User: What is the target, and where does the binder sit?

Expert: It is an SRPBCC family protein from Bacteroidota, possibly a single domain of it. The site combines a helix with neighbouring loops and strands. All structures and binding outcomes here are computed, not measured.

User: The target sequence is: MKSVITTMTINAPSDKVWGVIAKANGLEKWFSAIEKCELDGPAGPGAKRVCTTFQGNVLEETILAVDNDAMVFQYSIDRQDMLPTKDVLGTIHVTRLSDSETNVTWLANYNLLDQSMEQVVSSALDQLYQGGIKGIEDLINN

The starting minibinder, 63 residues long, is: MYKEPEVNKRFMKLVVIFLNIIVKGNPDPKESQKFLDALDEVKDFMPPEQVKALKDYVKKHEQ

Here is the predicted structure of the unmutated complex.
């Protein structure tokens, strides 16, 4: 089991940051590697999410948790063709730092299908998560 | 790296294109050019030696 932890402080109120994440859909508005994101039903445990990259990669996901009190969002990637990984669990934790600053931690847990790809996968996930968290800040602040 | 929304978008695009090359291996000239074009869109925000290394890698492994 491998893990990647990406943490950033962004200039946005935590309720707005959480509102973007907790919707579960709309990733194409802030996670710019994603061209299309479709959620089957209301955002909550058991909902299916299918995301497509601009390269045609497909990620089939299940929402596992949307905890509004803790500001914790959790999902699994059930099938994908972008990375040589399996058993992927994603967790996003939002923490209020002040009225205008928010800490966002994006954690991935996964197994590698190809052990030679360990550093490629960990570096790519960290870069994508940094870009995604920045994209949330940009969406909120224009 | 991610100060401007458009620059952030270009870097995320570059990452996904590079992953497709690495996972598939031996990119054809179209795939190589797609990567090189994406790299050119962000090269001014990267160390020149890193830009060169990425170009050399893709050309070395091109079909």

Would ordering p.Ile22Val give me a better binder than this baseline?

Expert: Yes, a far better one is predicted, and it becomes the baseline. Ile22, on the binder's first helix, rests against the target's Met117; valine keeps that contact and adds Val120. The shorter branched side chain may let the helix settle more comfortably.

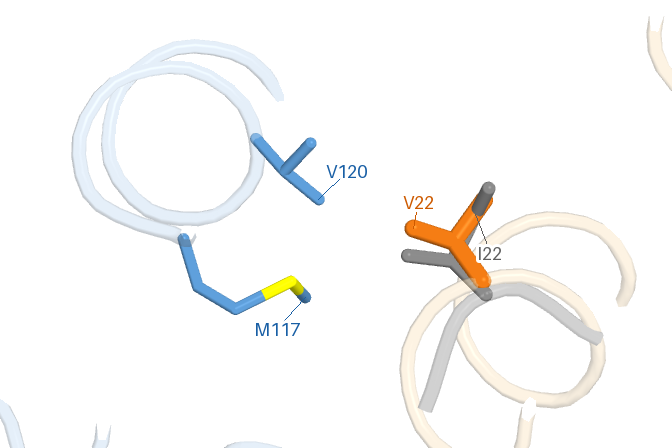
p.Ile22Val beside Met117 and Val120, with the old side chain gray, the new one orange and target residues blue. The close-ups each come from a single predicted structure, whose polar contacts are dashed; the text counts only contacts that most of the models share.

User: Say whether p.Tyr2Phe raises binding.

Expert: It doesn't; predicted binding drops sharply. Either ring in this binder loop only grazes the target's Lys134, so local contacts don't explain the drop. Farther along, binder Asn8 loses its hydrogen bond to the target's Gly131 backbone.

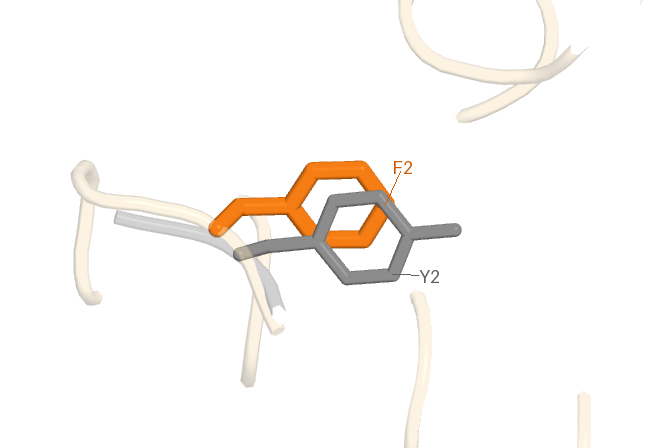
p.Tyr2Phe, with no target residue near enough to draw.

User: Is binding stronger or weaker with p.Pro5Arg and p.Val22Ile together?

Expert: Much weaker, by prediction. Binder Pro5, in the first helix, lies against the target's Asp138, and position 22 reverts to the less favored isoleucine. Arginine could in principle pair with aspartate, but no reliable complex emerges.

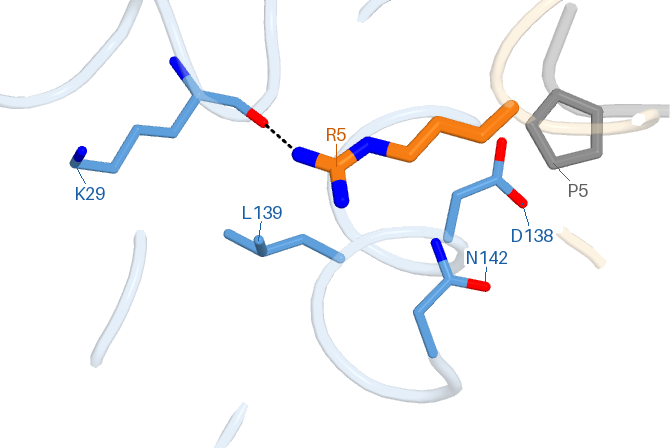
p.Pro5Arg near the target's Asp138, Leu139 and Asn142.

User: Estimate whether p.Val15Leu with p.Val16Ile improves, impairs or maintains binding.

Expert: It likely impairs it severely. Midway along the binder's first helix, Leu15 keeps the target's Gln127 and Leu128 but loses Ala124. Ile16 keeps the target's Gln55 and trades Phe54 for Ala33. Both remain hydrophobic, so shape may be the problem.

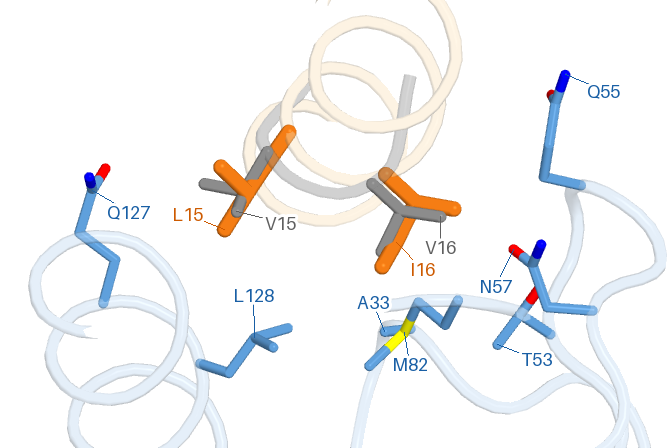
p.Val15Leu and p.Val16Ile with the target's Ala33, Gln55, Gln127 and Leu128.

User: Describe how the p.Pro5Leu mutant binds compared with the baseline.

Expert: It is predicted to bind far more weakly. Proline's compact ring sits against the target's Asp138, whereas with leucine the binder has no dependable placement. Proline may help shape the start of the helix.

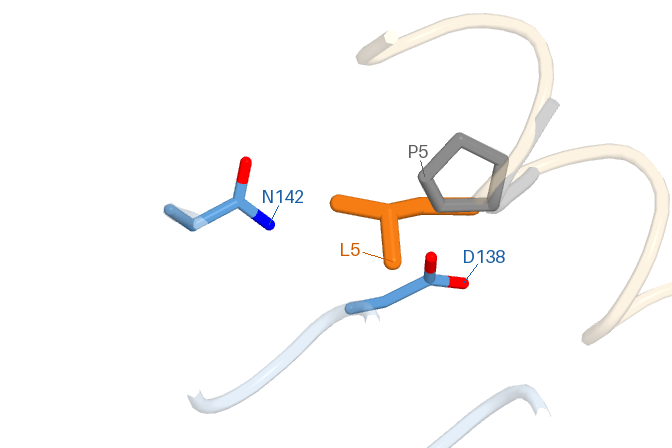
p.Pro5Leu beside the target's Asp138 and Asn142.

User: How should p.Asn20Gly rank against the baseline?

Expert: Below it, in predicted binding. Binder Asn20 only brushes the target's Gln55, and glycine makes no lasting contact. With so little contact to lose, the cost may come from glycine's tendency to loosen a helix.

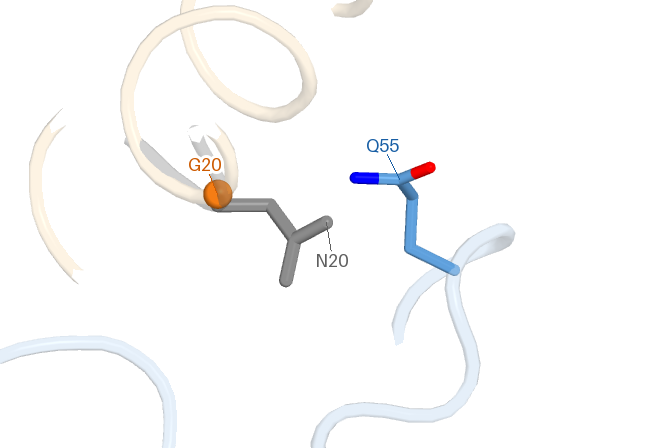
p.Asn20Gly near the target's Gln55.

User: Would ordering p.Tyr2Phe with p.Ile17Thr give me a better binder?

Expert: No, a much worse one is expected. Threonine is smaller and more polar, yet touches the target's Phe54 and Gln55 as Ile17 does. Binder Asn8 loses its hydrogen bond, as with p.Tyr2Phe alone, so threonine cannot be singled out.

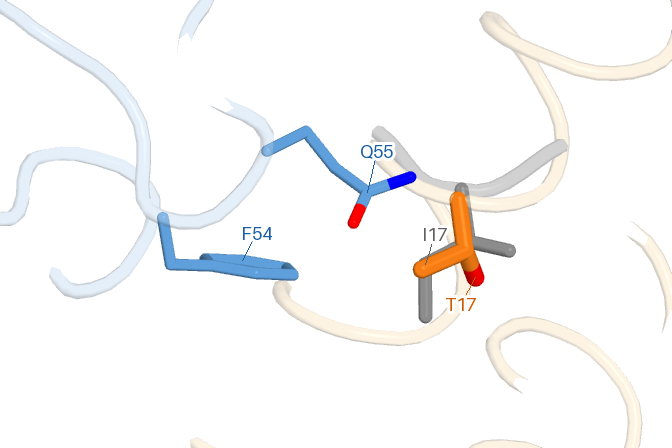
p.Ile17Thr beside the target's Phe54 and Gln55.

User: Say whether p.Leu19Phe with p.Lys34Asp raises binding.

Expert: It doesn't; the prediction is much lower, with no credible docking. In the baseline, Leu19 nestles against the target's Leu83 and Ala124, while Lys34, on the second helix, hydrogen-bonds to the target's Gln55. Phenylalanine may be too bulky, or aspartate too short.

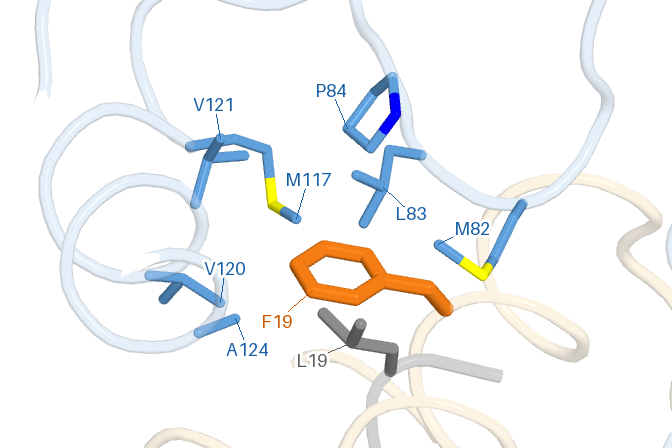
p.Leu19Phe among the target's Met82, Leu83, Val120 and Ala124.

User: Stronger or weaker for p.Val15Phe with p.Ile17Tyr?

Expert: Far weaker in the model, and the binder's position becomes uncertain. Its Val15 normally meets the target's Ala124, Gln127 and Leu128, and its Ile17 meets Phe54 and Gln55. Either rigid aromatic ring could crowd a surface that accommodates aliphatic side chains.

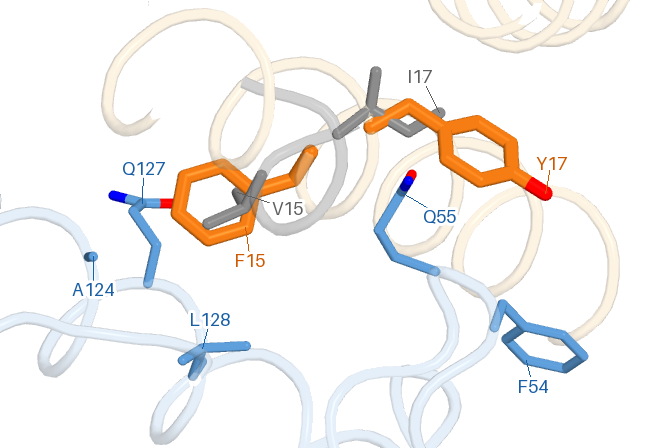
p.Val15Phe and p.Ile17Tyr with the target's Phe54, Gln55, Ala124 and Leu128.

User: Estimate the effect of p.Pro5Ile on binding.

Expert: It likely impairs it. Isoleucine keeps proline's contact with the target's Asp138 and adds Asn142, and binder Glu4 gains a salt bridge to the target's Lys134. These gains don't explain the decline, which again suggests that proline's backbone constraint matters.

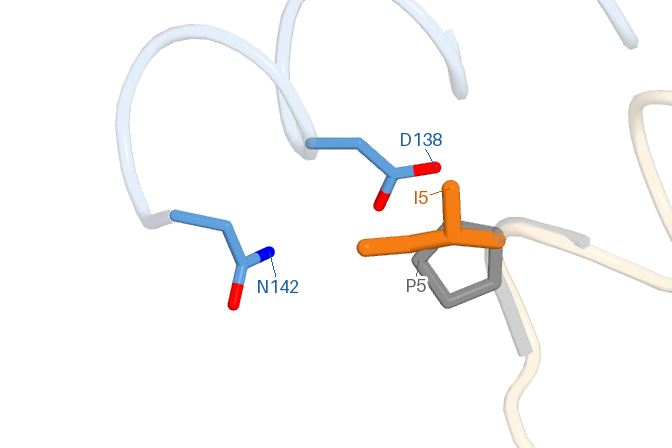
p.Pro5Ile beside the target's Asp138 and Asn142.

User: How does the mutant with p.Asn20Gln and p.Val22Tyr bind, relative to the baseline?

Expert: Far more weakly, the model suggests, and without a trustworthy pose. Glutamine lengthens a side chain that hardly reaches the target's Gln55. Tyrosine puts a large ring where valine fits against the target's Met117 and Val120, so crowding is plausible, though not isolated.

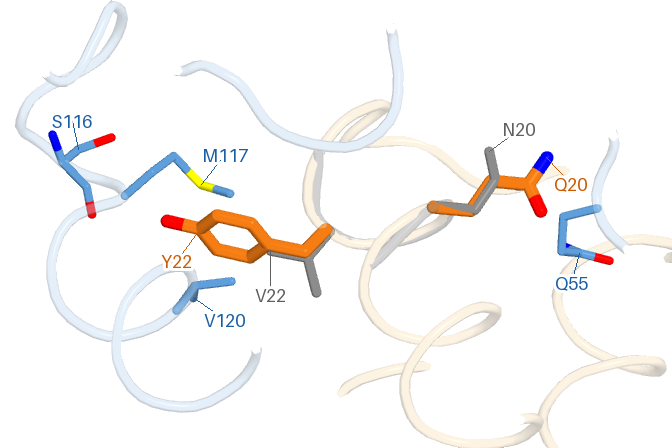
p.Asn20Gln and p.Val22Tyr, laid onto the earlier pose, near the target's Gln55, Met117 and Val120.

User: Where should p.Met1Trp with p.Leu19Ile rank?

Expert: Far below the baseline in predicted binding, with no convincing complex. The binder's flexible Met1 touches the target's Met8, Gln130 and Lys134, and its Leu19 touches Leu83 and Ala124. Tryptophan's bulk or isoleucine's branching near the backbone could spoil either fit.

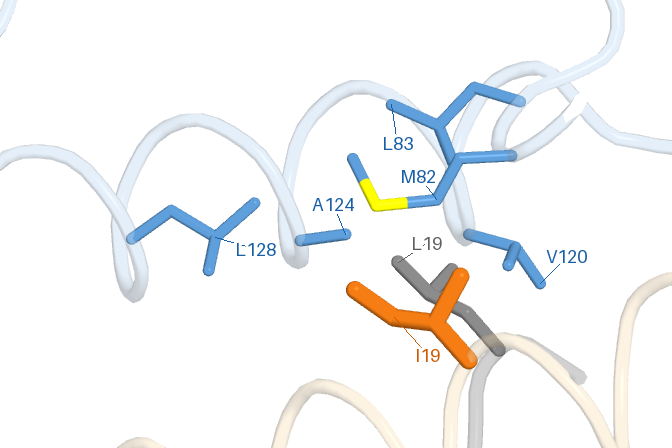
p.Leu19Ile among the target's Leu83, Ala124 and Leu128.

User: Would ordering p.Val15Met with p.Val23Asn give me a better binder?

Expert: Yes, a better one is predicted, and both substitutions enter the baseline. Binder Val23 only skims the target, whereas asparagine hydrogen-bonds to the backbone of its Asp81 and Met82 and leans on Met82, Leu83 and Pro84. Met15 retains only the target's Ala124, while binder Gln50 gains a hydrogen bond to the target's Gln127. Engaging the loop may help, but the credit cannot be divided.

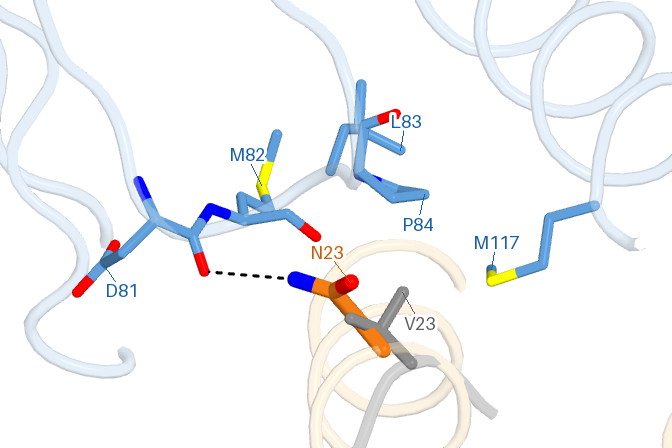
p.Val23Asn beside the target's Asp81, Met82, Leu83 and Pro84.

User: Say whether p.Tyr2Asn with p.Pro5Ile raises binding.

Expert: It doesn't; computed binding falls steeply, leaving the pose unresolved. The binder gives up a ring that grazes the target's Lys134 and the proline against Asp138. Isoleucine is already unfavorable alone on the previous baseline, so it probably contributes.

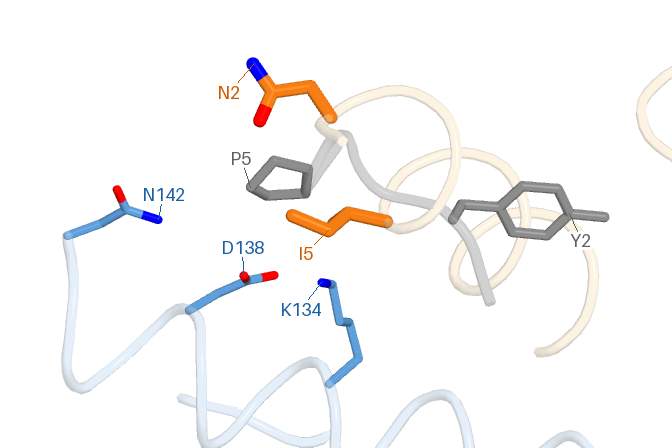
p.Tyr2Asn and p.Pro5Ile near the target's Lys134, Asp138 and Asn142.

User: Pick the word for binding with p.Phe11Ser and p.Gln50His: stronger or weaker?

Expert: Weaker, by a large predicted margin. Binder Phe11 lies against the target's Gln127, and Gln50, from the third helix, hydrogen-bonds to that same residue. Neither serine nor histidine holds a steady contact, suggesting that gripping Gln127 matters.

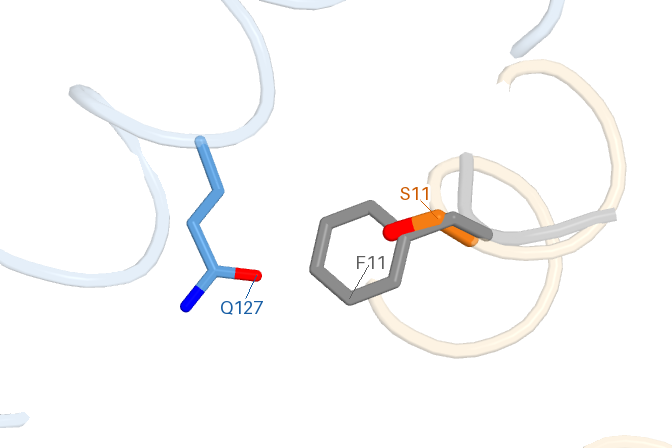
p.Phe11Ser near the target's Gln127.

User: Estimate what p.Val16Phe with p.Phe18Pro does to binding.

Expert: It likely impairs it greatly, and no reliable pose remains. Binder Val16 is enclosed by the target's Ala33, Phe54, Gln55 and Met82, probably leaving little room for a ring. Binder Phe18 touches the target's Val120, and proline there could break the helix.

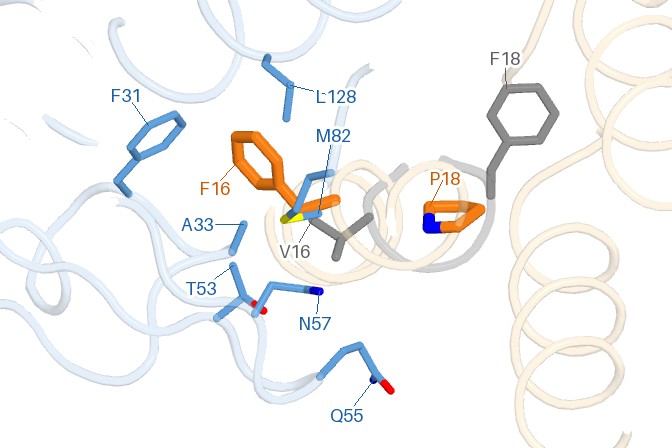
p.Val16Phe and p.Phe18Pro, with the target's Ala33, Gln55 and Met82.

User: Describe binding with p.Met12Gln and p.Asn23Val, compared with the baseline.

Expert: It is predicted to be weaker. Binder Met12 sits among the target's Phe31, Ser32, Leu128 and Gly131; glutamine gains Ala33 and a hydrogen bond to Gln127's backbone but loses Phe31. Binder Val23 touches only the target's Pro84, giving up asparagine's hydrogen bonds. Either a polar group in a greasy patch or a looser hold on the loop could be responsible.

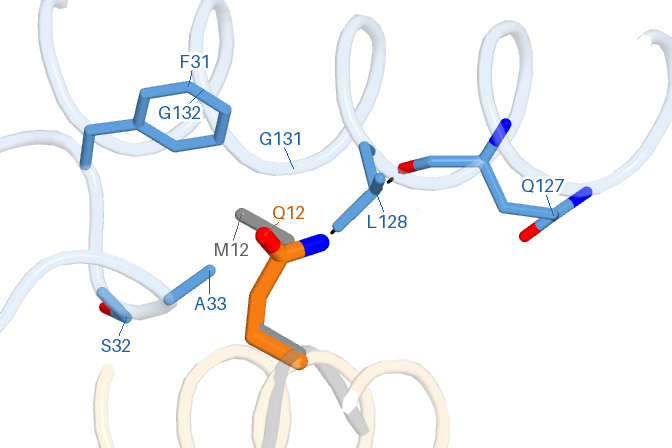
p.Met12Gln among the target's Phe31, Ser32, Gln127 and Leu128.

User: How should p.Pro5Arg with p.Val16Tyr be ranked?

Expert: Far below the baseline, by prediction, with the docking uncertain. The binder loses its proline against the target's Asp138 and gains a ring where valine fits among the target's Ala33, Phe54, Gln55 and Met82. Both echo earlier unfavorable mutants, but neither is isolated.

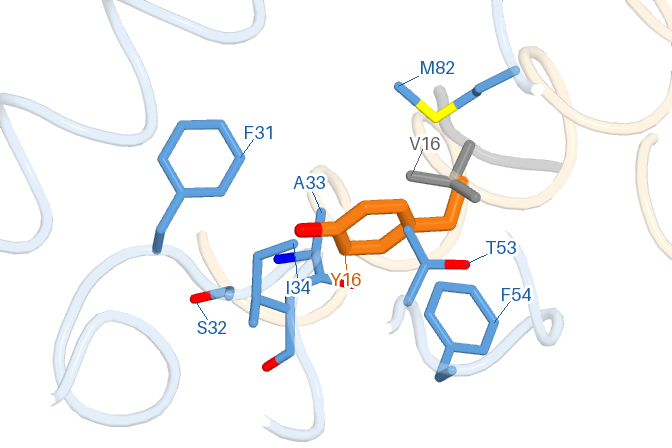
p.Val16Tyr, laid onto the earlier pose, near the target's Ala33, Phe54 and Met82.

User: Would ordering p.Tyr2Phe with p.Asn23Met give me a better binder?

Expert: Yes, the prediction is better, and both are kept. Binder Met23 gives up asparagine's hydrogen bonds but still lies along the target's Met82, Leu83 and Pro84, a hydrophobic stretch that plausibly suits it. Phe2 still only grazes the target's Lys134, but binder Asn8 now keeps its hydrogen bond. Phenylalanine's effect may depend on context, and neither substitution is tested alone on this baseline.

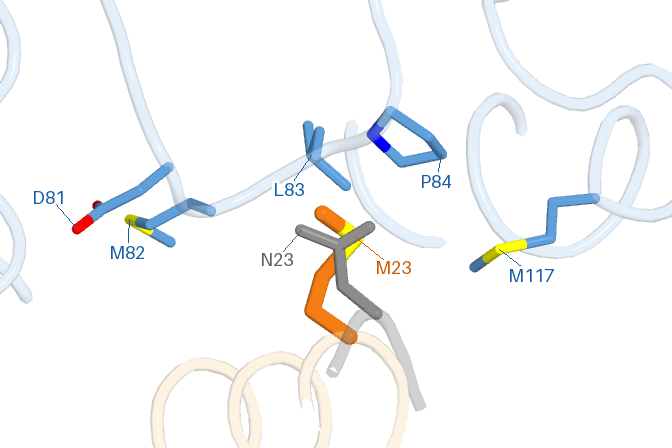
p.Asn23Met beside the target's Met82, Leu83 and Pro84.

User: Which design is best overall?

Expert: This one, carrying p.Tyr2Phe, p.Val15Met, p.Ile22Val and p.Val23Met. It is predicted to bind far better than the start, with a confidently modelled interface.

Its sequence is: MFKEPEVNKRFMKLMVIFLNIVMKGNPDPKESQKFLDALDEVKDFMPPEQVKALKDYVKKHEQ

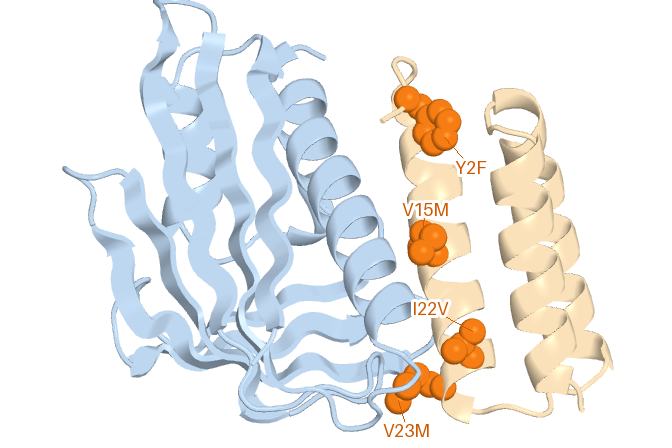
The final complex, with the target pale blue, the binder pale orange and side chains that differ from the start as orange spheres.

User: What does this target want from a binder?

Expert: The predictions favor a helix presenting mostly aliphatic side chains: Met12 against the target's Phe31 and Leu128, Met15 against Ala124, Val16 and Ile17 against Phe54 and Gln55, and Leu19 against Leu83 and Ala124. A small valine suits binder position 22 beside the target's Met117, while position 23 seems to need a side chain that engages the loop from Met82 to Pro84, as methionine or asparagine does.

Around that core, the favored design keeps Pro5 against the target's Asp138, hydrogen bonds from Asn8 and Asn20 to the target's Gly131 and Asn57, and Phe11 and Gln50 on the target's Gln127.

The predictions argue against replacing Pro5 or putting glycine at 20. Mutants with aromatic rings at 15, 16, 17, 19 or 22, or proline at 18, also fare badly, although each of those substitutions is seen only alongside another.